# Design review: a nanobody against a YlxR domain

A methionine sat on a helix at the nanobody's site on this target, a YlxR domain-containing protein from the Terrabacteria group, offering a flexible, nonpolar side chain among mostly polar neighbors. All structures and binding changes here were computed, not observed.

Target sequence: MKAKKVPLRQCIGCMEGKPKKELIRIVRTPDGEIKIDRTGKAAGRGAYLCDCMECLNKAQKKKALNRAFQQDIGDEIYGKLYEELKNNG

Starting nanobody: QLQLVESGGGLVQPGGSLRLSCEASGFISSIDNSYWYRQAPGKQRELVAFIYSSGGTYYADSVKGRFTISRDNAKNTVYLQMNSLRPEDTAIYYCVTIADINGKTKPYWGKGTPVTVSS

Predicted complex (target, then binder):
């Protein structure tokens, strides 16, 4: 029996390739809001991240979201992203 | 091995103040962001505040202007000064620190310290 092909995406925090379903999508909507898109259907530019504090922290330290969205990402946005992560640990 | 020990919780009347402390001990290569979360009974855990290793801070809207996070790097201790406390602040408060130990960076959670704000 052949396993179904699973799309892979790179986590912008740890840089590991993982099945898309194991990642969360961070999206910049057309209105300019940056948030977690758990549906995978939100319009806008997206980046993928493991749903964990350490990967968001790694991305924050290396400014990976700044590069992905081509803008400065401030503390208020990171705070809201941390609030939206699953309880983690 | 890293241990986080919270202290400073307790019972306080509305309008009062408490200062929470979170001391990190053990073998620590480096400490990164530190956070305070809280969880009230029957509610989801929520972020209260965080402080970057470089000193930048964030506060949830519900606590802005009332709570102050700070860090003493010499003591590996993070503080949460909680002023103008309200019954809605009643929760177990958890310290979280991202630390590098032996080349591995991971979040570490304290056991939590309960805070009750009641008349």
């Amino acid at each position: 029996m052949k396993a179904k092909k699973v799309p892979l995406r790179q986590c912008i925090g740890c840089m590991e390739g993982k099945p898309k379903k194991e990642l969360i999508r961070i999206v910049r909507t057309p209105d300019g809001e940056i948030k977690i898109d758990r549906t995978g259907k939100a319009a806008g530019r997206g980046a993928y991240l493991c749903d964990c504090m350490e990967c968001l922290n790694k991305a924050q330290k290396k400014k990976a979201l700044n590069r992905a969205f081509q803008q400065d990402i401030g503390d208020e946005i990171y705070g809201k992203l941390y609030e939206e992560l699953k309880n983690n640990g | 091995q890293l241990q986080l020990v919270e202290s400073g919780g307790g019972l306080v009347q509305p309008g009062g103040s408490l200062r929470l402390s979170c001391e990190a001990s053990g073998f620590i290569s480096s400490i990164d962001n530190s956070y305070w979360y809280r969880q009230a009974p029957g509610k989801q855990r929520e972020l209260v505040a965080f402080i970057y290793s470089s000193g930048g801070t964030y506060y949830a809207d519900s606590v802005k202007g009332r709570f102050t996070i700070s860090r003493d790097n010499a003591k590996n201790t993070v503080y949460l000064q909680m002023n103008s406390l309200r019954p809605e602040d009643t929760a177990i408060y958890y310290c979280v620190t991202i630390a590098d130990i032996n080349g591995k960076t991971k979040p570490y959670w304290g056991k939590g310290t309960p805070v009750t704000v009641s008349s």

Numbering runs sequentially along each chain, not by an antibody scheme. Each mutant was made from and compared with the baseline, the best design up to that point.

## 1. Ile28 to Thr

Predicted binding with Ile28 to Thr held about level. Neither side chain at this CDR1 position made steady contact with the target, and Ile28 stayed.

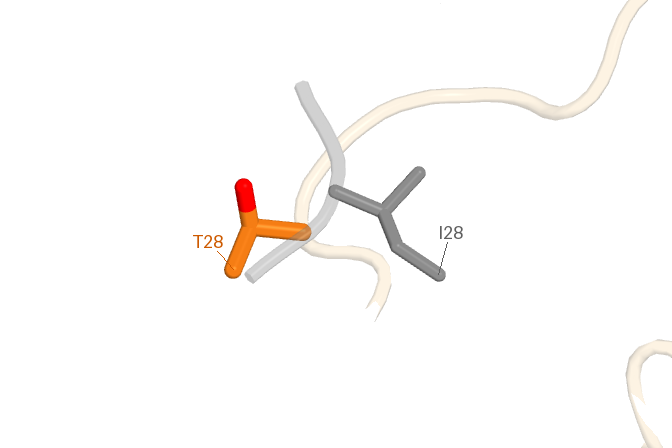
Ile28 to Thr, with the old side chain gray and the new orange; target residues, blue in other close-ups, are too distant to appear. Here and below, any dashes link polar atoms that lie close in one sampled model; the text goes by what most predictions agree on, which may be fewer bonds.

## 2. Val96 to Trp, Pro107 to Arg

Taken together, Val96 to Trp and Pro107 to Arg were predicted to disfavor binding strongly. These CDR3 residues had rested against target Met53 and Glu54, respectively, and the mutant could not be placed reliably. Tryptophan may have crowded the methionine, but neither substitution was isolated.

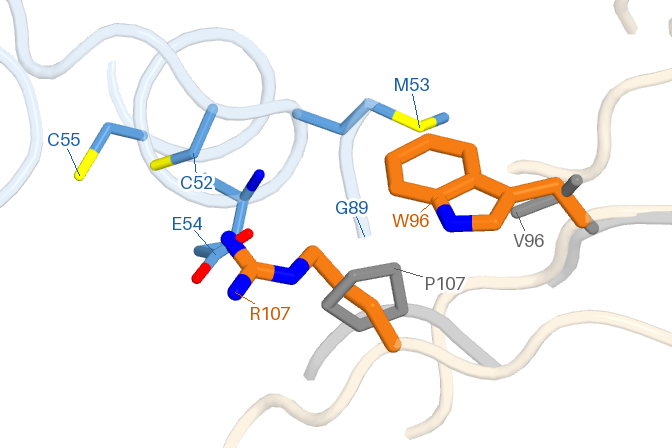
Val96 to Trp and Pro107 to Arg, overlaid on the baseline pose near target Met53 and Glu54.

## 3. Asn33 to Leu, Val96 to Ile

Carrying Asn33 to Leu and Val96 to Ile, the binder formed a far weaker predicted interaction than the baseline. Its position became uncertain. Leucine could not supply the hydrogen bonds from CDR1's Asn33 to target Asn57 and Gln60, though added bulk beside target Met53 may also have mattered.

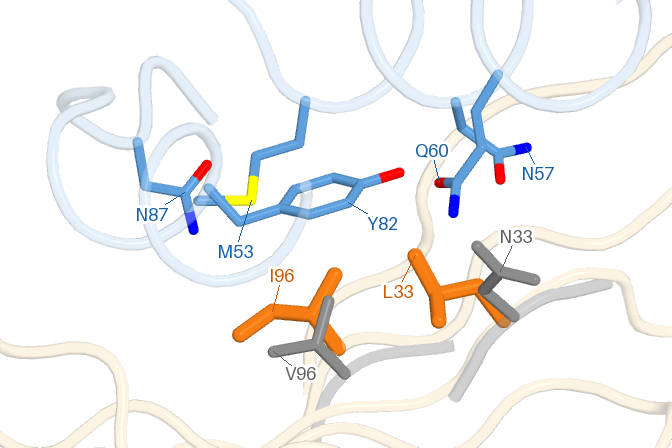
Asn33 to Leu and Val96 to Ile, with target Met53, Asn57 and Gln60.

## 4. Asp32 to Pro

Modelled binding with Asp32 to Pro was essentially unchanged. CDR1 gave up a salt bridge to target Lys61 and a hydrogen bond to target Asn57, suggesting that these contributed little net strength. Asp32 was retained.

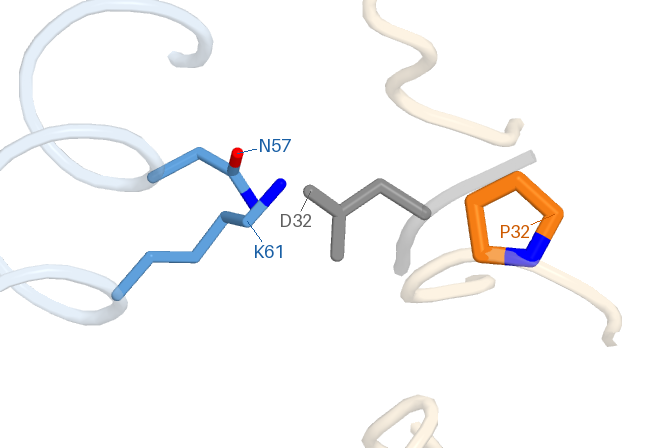
Asp32 to Pro, beside target Asn57 and Lys61.

## 5. Phe50 to Gln, Tyr58 to Asp

As a pair, Phe50 to Gln and Tyr58 to Asp heavily disfavored computed binding. Between them, these CDR2 rings had covered target Glu76, Tyr78, Gly79 and Tyr82. No dependable arrangement emerged, perhaps because nonpolar cover was lost and aspartate faced an acidic surface.

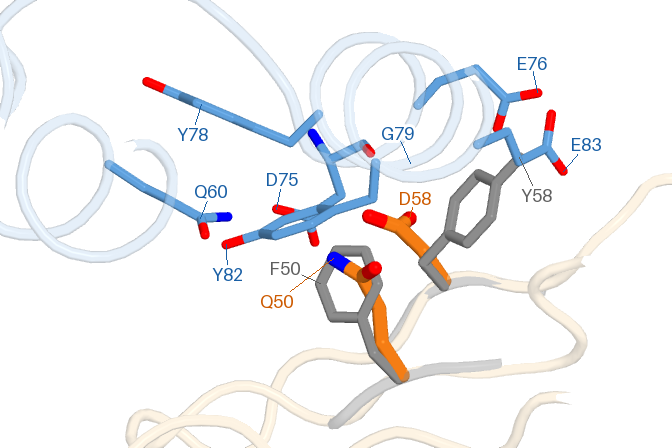
Phe50 to Gln and Tyr58 to Asp, overlaid on the baseline pose near target Glu76, Gly79 and Tyr82.

## 6. Asn33 to Ser

With Asn33 to Ser, the predicted interaction was far weaker than the baseline's. The binder had no well-defined placement. Serine is polar but shorter, and probably could not reproduce the amide's bonds to target Asn57 and Gln60.

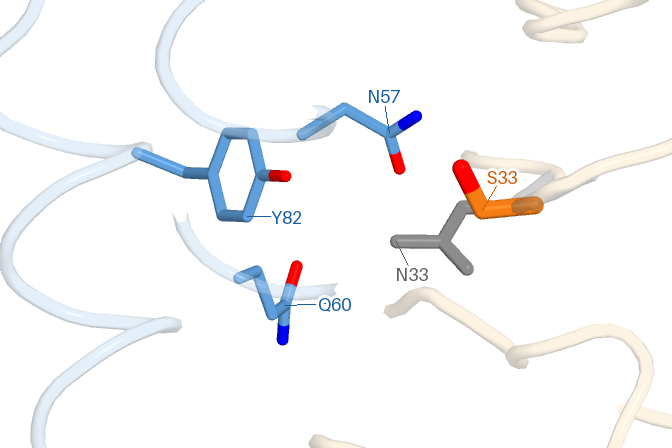
Asn33 to Ser, overlaid on the baseline pose near target Asn57 and Gln60.

## 7. Ile98 to Ala

Predicted binding with Ile98 to Ala worsened. The CDR3 isoleucine had leaned on target Met53 and Asn57, whereas alanine only grazed the latter. Binder Asp32 and Asn33 also lost their hydrogen bonds to that asparagine, so the missing bulk may have loosened its surroundings.

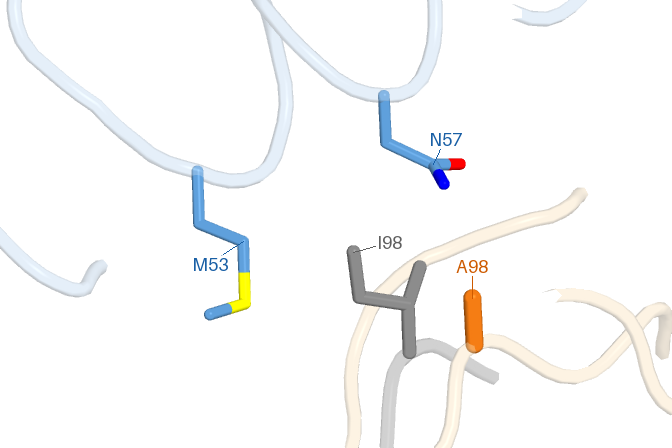
Ile98 to Ala, with target Met53 and Asn57.

## 8. Asp32 to Tyr, Thr57 to His

In combination, Asp32 to Tyr and Thr57 to His were predicted to disfavor binding severely. Binder Thr57, in CDR2, had only skimmed target Asp75, and Asp32's bonds had seemed dispensable in the proline mutant. The complex could not be modelled with confidence, possibly because one or both new rings were too bulky.

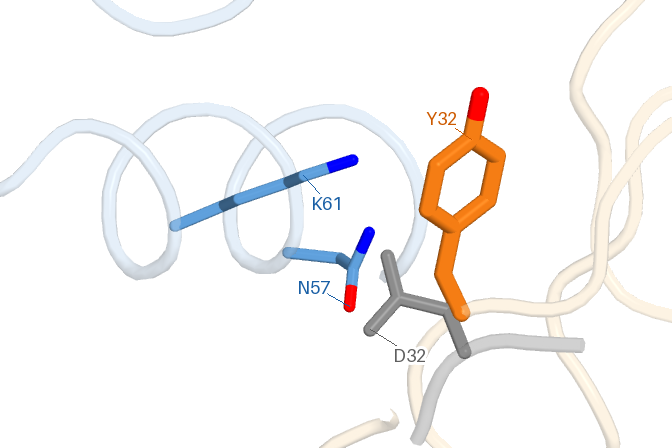
Asp32 to Tyr, beside target Asn57 and Lys61.

## 9. Val96 to Lys

Carrying Val96 to Lys, the binder was expected to interact far more weakly than the baseline. Valine had met target Met53, and no convincing complex formed with lysine. A long, charged side chain probably suited this nonpolar contact poorly.

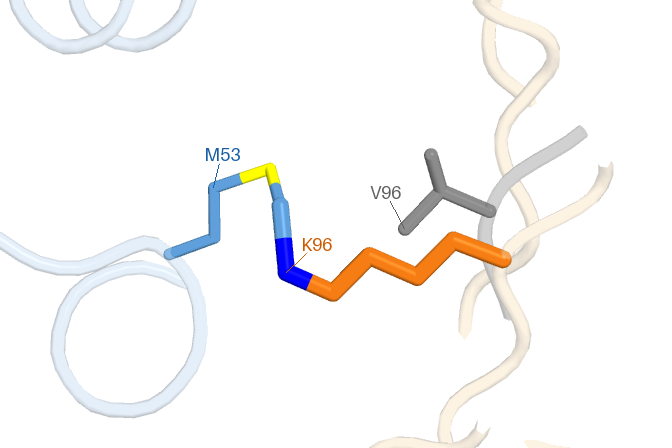
Val96 to Lys, next to target Met53.

## 10. Tyr52 to Leu, Pro107 to Ala

Computed binding with Tyr52 to Leu and Pro107 to Ala improved, and this mutant replaced the starting design as baseline. In CDR2, leucine gave up tyrosine's hydrogen bonds to target Gln60 and Asp75, scarcely reaching either. Ala107 kept contact with target Glu54 and added a backbone hydrogen bond to it. Proline lacks a backbone NH, which could explain the gain, but neither substitution was tested alone.

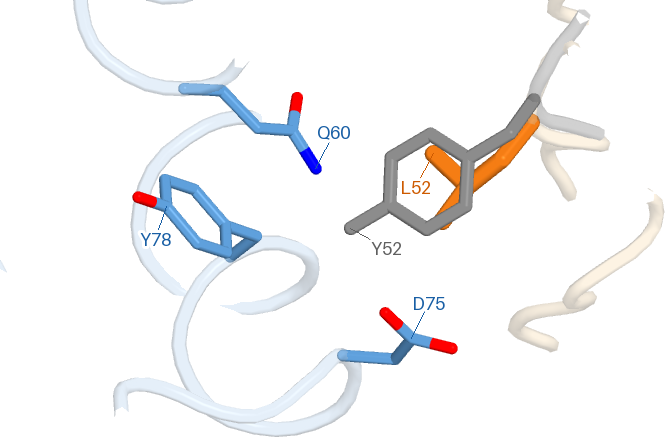
Tyr52 to Leu, with target Gln60, Asp75 and Tyr78.

## 11. Tyr58 to Arg

Taken on its own, Tyr58 to Arg appeared to disfavor predicted binding. Arginine still met target Gly79 but lost the contact with target Glu76 and the hydrogen bond to target Glu83, while binder Phe50 left target Tyr78. Complementary charge seemingly could not replace the ring's fit.

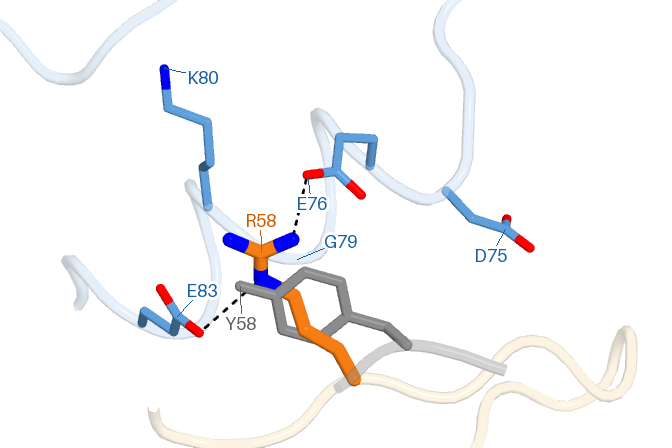
Tyr58 to Arg, with target Glu76, Gly79 and Glu83.

## 12. Ile98 to Ser, Lys106 to Ser

With Ile98 to Ser and Lys106 to Ser, the modelled interaction was weaker than the baseline's. Ser98 hydrogen-bonded to target Asn57 but lost target Met53, as did binder Trp109, although binder Ala107 gained that contact. CDR3 position 106 only brushed target Glu54 before and after, making position 98 the likelier cause.

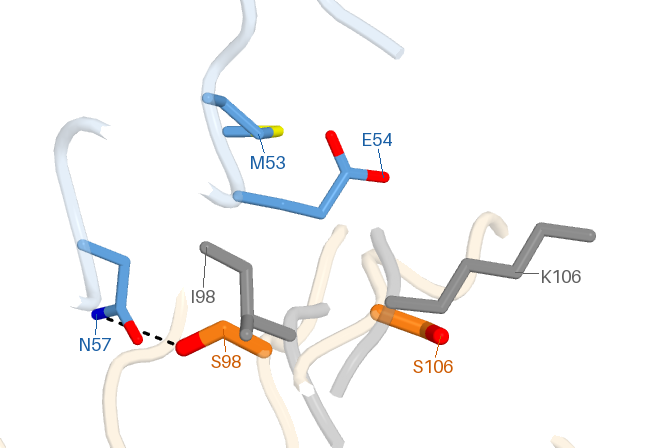
Ile98 to Ser and Lys106 to Ser, with target Met53, Glu54 and Asn57.

## 13. Ser34 to Val, Ile98 to Val

Predicted binding with Ser34 to Val and Ile98 to Val improved, and both entered the baseline. Val98 kept contact with target Met53 and Asn57 and added target Glu54. Target Asn57 gained a hydrogen bond from binder Tyr35 and lost one from binder Asn33. CDR1 position 34 never steadily met the target, so any contribution from it was presumably indirect.

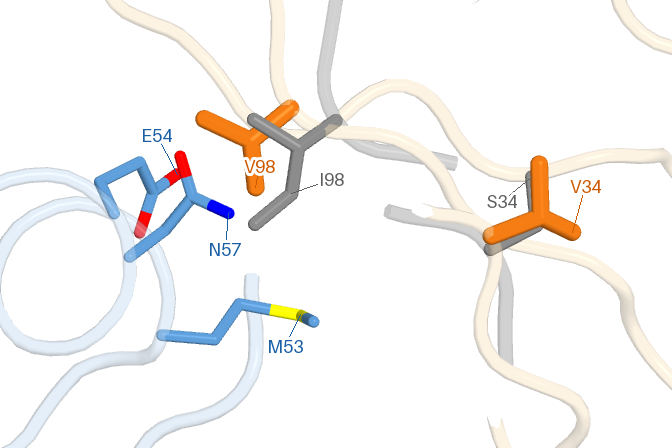
Ser34 to Val and Ile98 to Val, with target Met53, Glu54 and Asn57.

## 14. Phe50 to Met, Tyr58 to Val

Together, Phe50 to Met and Tyr58 to Val were computed to disfavor binding. Met50 kept target Tyr82 but lost Tyr78 and Gly79. Val58 met target Asp75 and Gly79 but no longer Glu76 or Glu83. Hydrophobicity alone apparently did not replace broad rings along this helix.

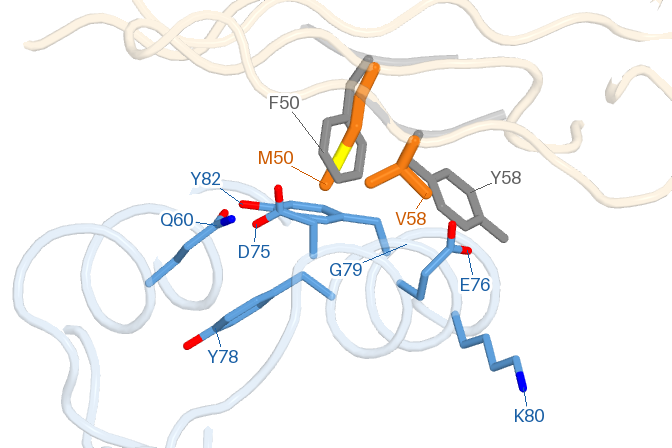
Phe50 to Met and Tyr58 to Val, with target Asp75, Tyr78, Gly79 and Tyr82.

## 15. Leu52 to Ile

Carrying Leu52 to Ile, the binder formed a stronger predicted interaction and became the baseline. Both isomers made only marginal contact with target Gln60 and Asp75, so their own contacts did not explain the gain. Neighbors may have settled better: binder Asn33 gained a hydrogen bond to target Gln60, and binder Asp32 came to rest against target Lys61.

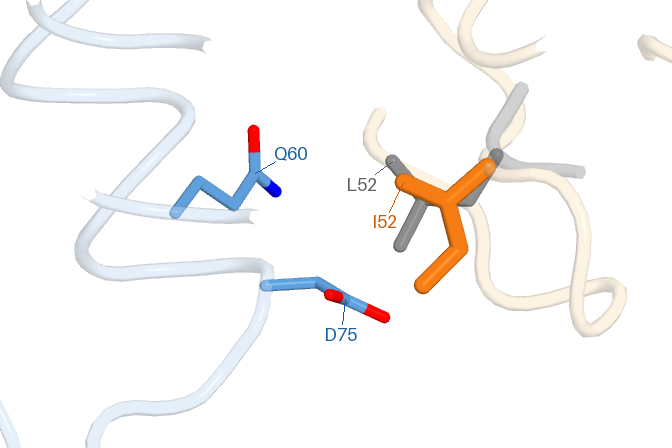
Leu52 to Ile, near target Gln60 and Asp75.

## 16. Tyr35 to Trp, Val98 to Ser

Modelled binding with Tyr35 to Trp and Val98 to Ser worsened. In CDR1, tryptophan lay against target Met53, Asn57 and Tyr82 but lacked tyrosine's hydrogen bonds to the latter two. Ser98 lost target Met53 and hardly reached target Glu54 and Asn57. Either substitution could have been responsible.

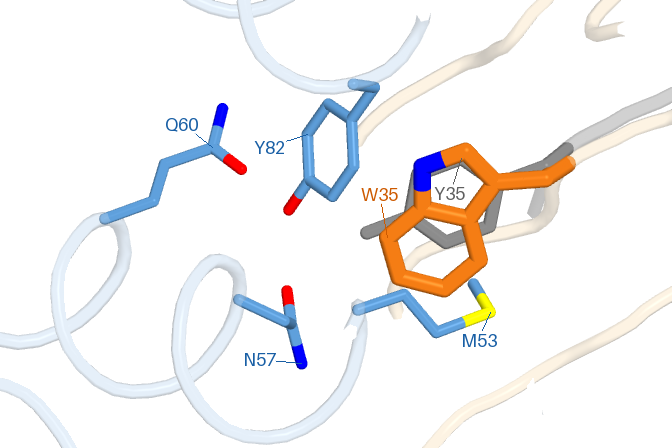
Tyr35 to Trp, with target Met53, Asn57 and Tyr82.

## What the predictions favored

The best design was mutant 15, predicted to bind far better than the start through a confidently modelled interface. It carried Ser34 to Val, Tyr52 to Ile, Ile98 to Val and Pro107 to Ala.

Final nanobody: QLQLVESGGGLVQPGGSLRLSCEASGFISSIDNVYWYRQAPGKQRELVAFIISSGGTYYADSVKGRFTISRDNAKNTVYLQMNSLRPEDTAIYYCVTVADINGKTKAYWGKGTPVTVSS

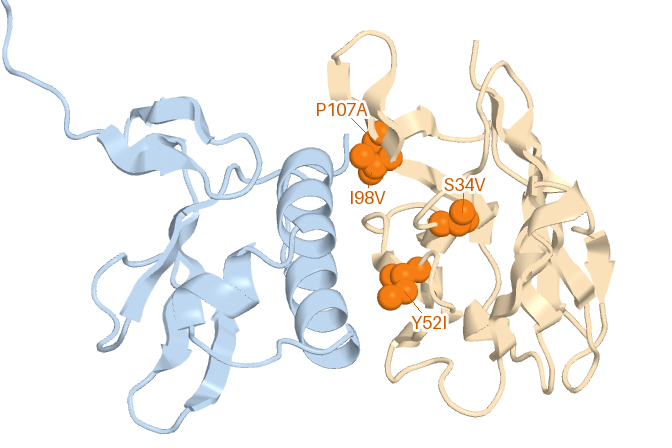
The final complex, with the target pale blue, the binder pale orange and side chains that differ from the start as orange spheres.

Around target Met53, the predictions favored compact nonpolar side chains, binder Val96 and Val98, alongside Tyr35 with its hydrogen bonds to target Asn57 and Tyr82. Over target Gly79, where the absence of a side chain left room for rings, they favored binder Phe50 and Tyr58. Near target Gln60, they preferred asparagine at binder position 33 and isoleucine over leucine at 52. Binder Ala107 offered a backbone bond to target Glu54, though it, like Val34 and Val98, was introduced only within a pair.

The clearest things to avoid in the binder were lysine at 96, serine at 33, arginine at 58 and a side chain at 98 too small to reach the target's methionine. The predictions also argued against replacing the rings at 50 and 58 together, whether with polar or nonaromatic hydrophobic side chains.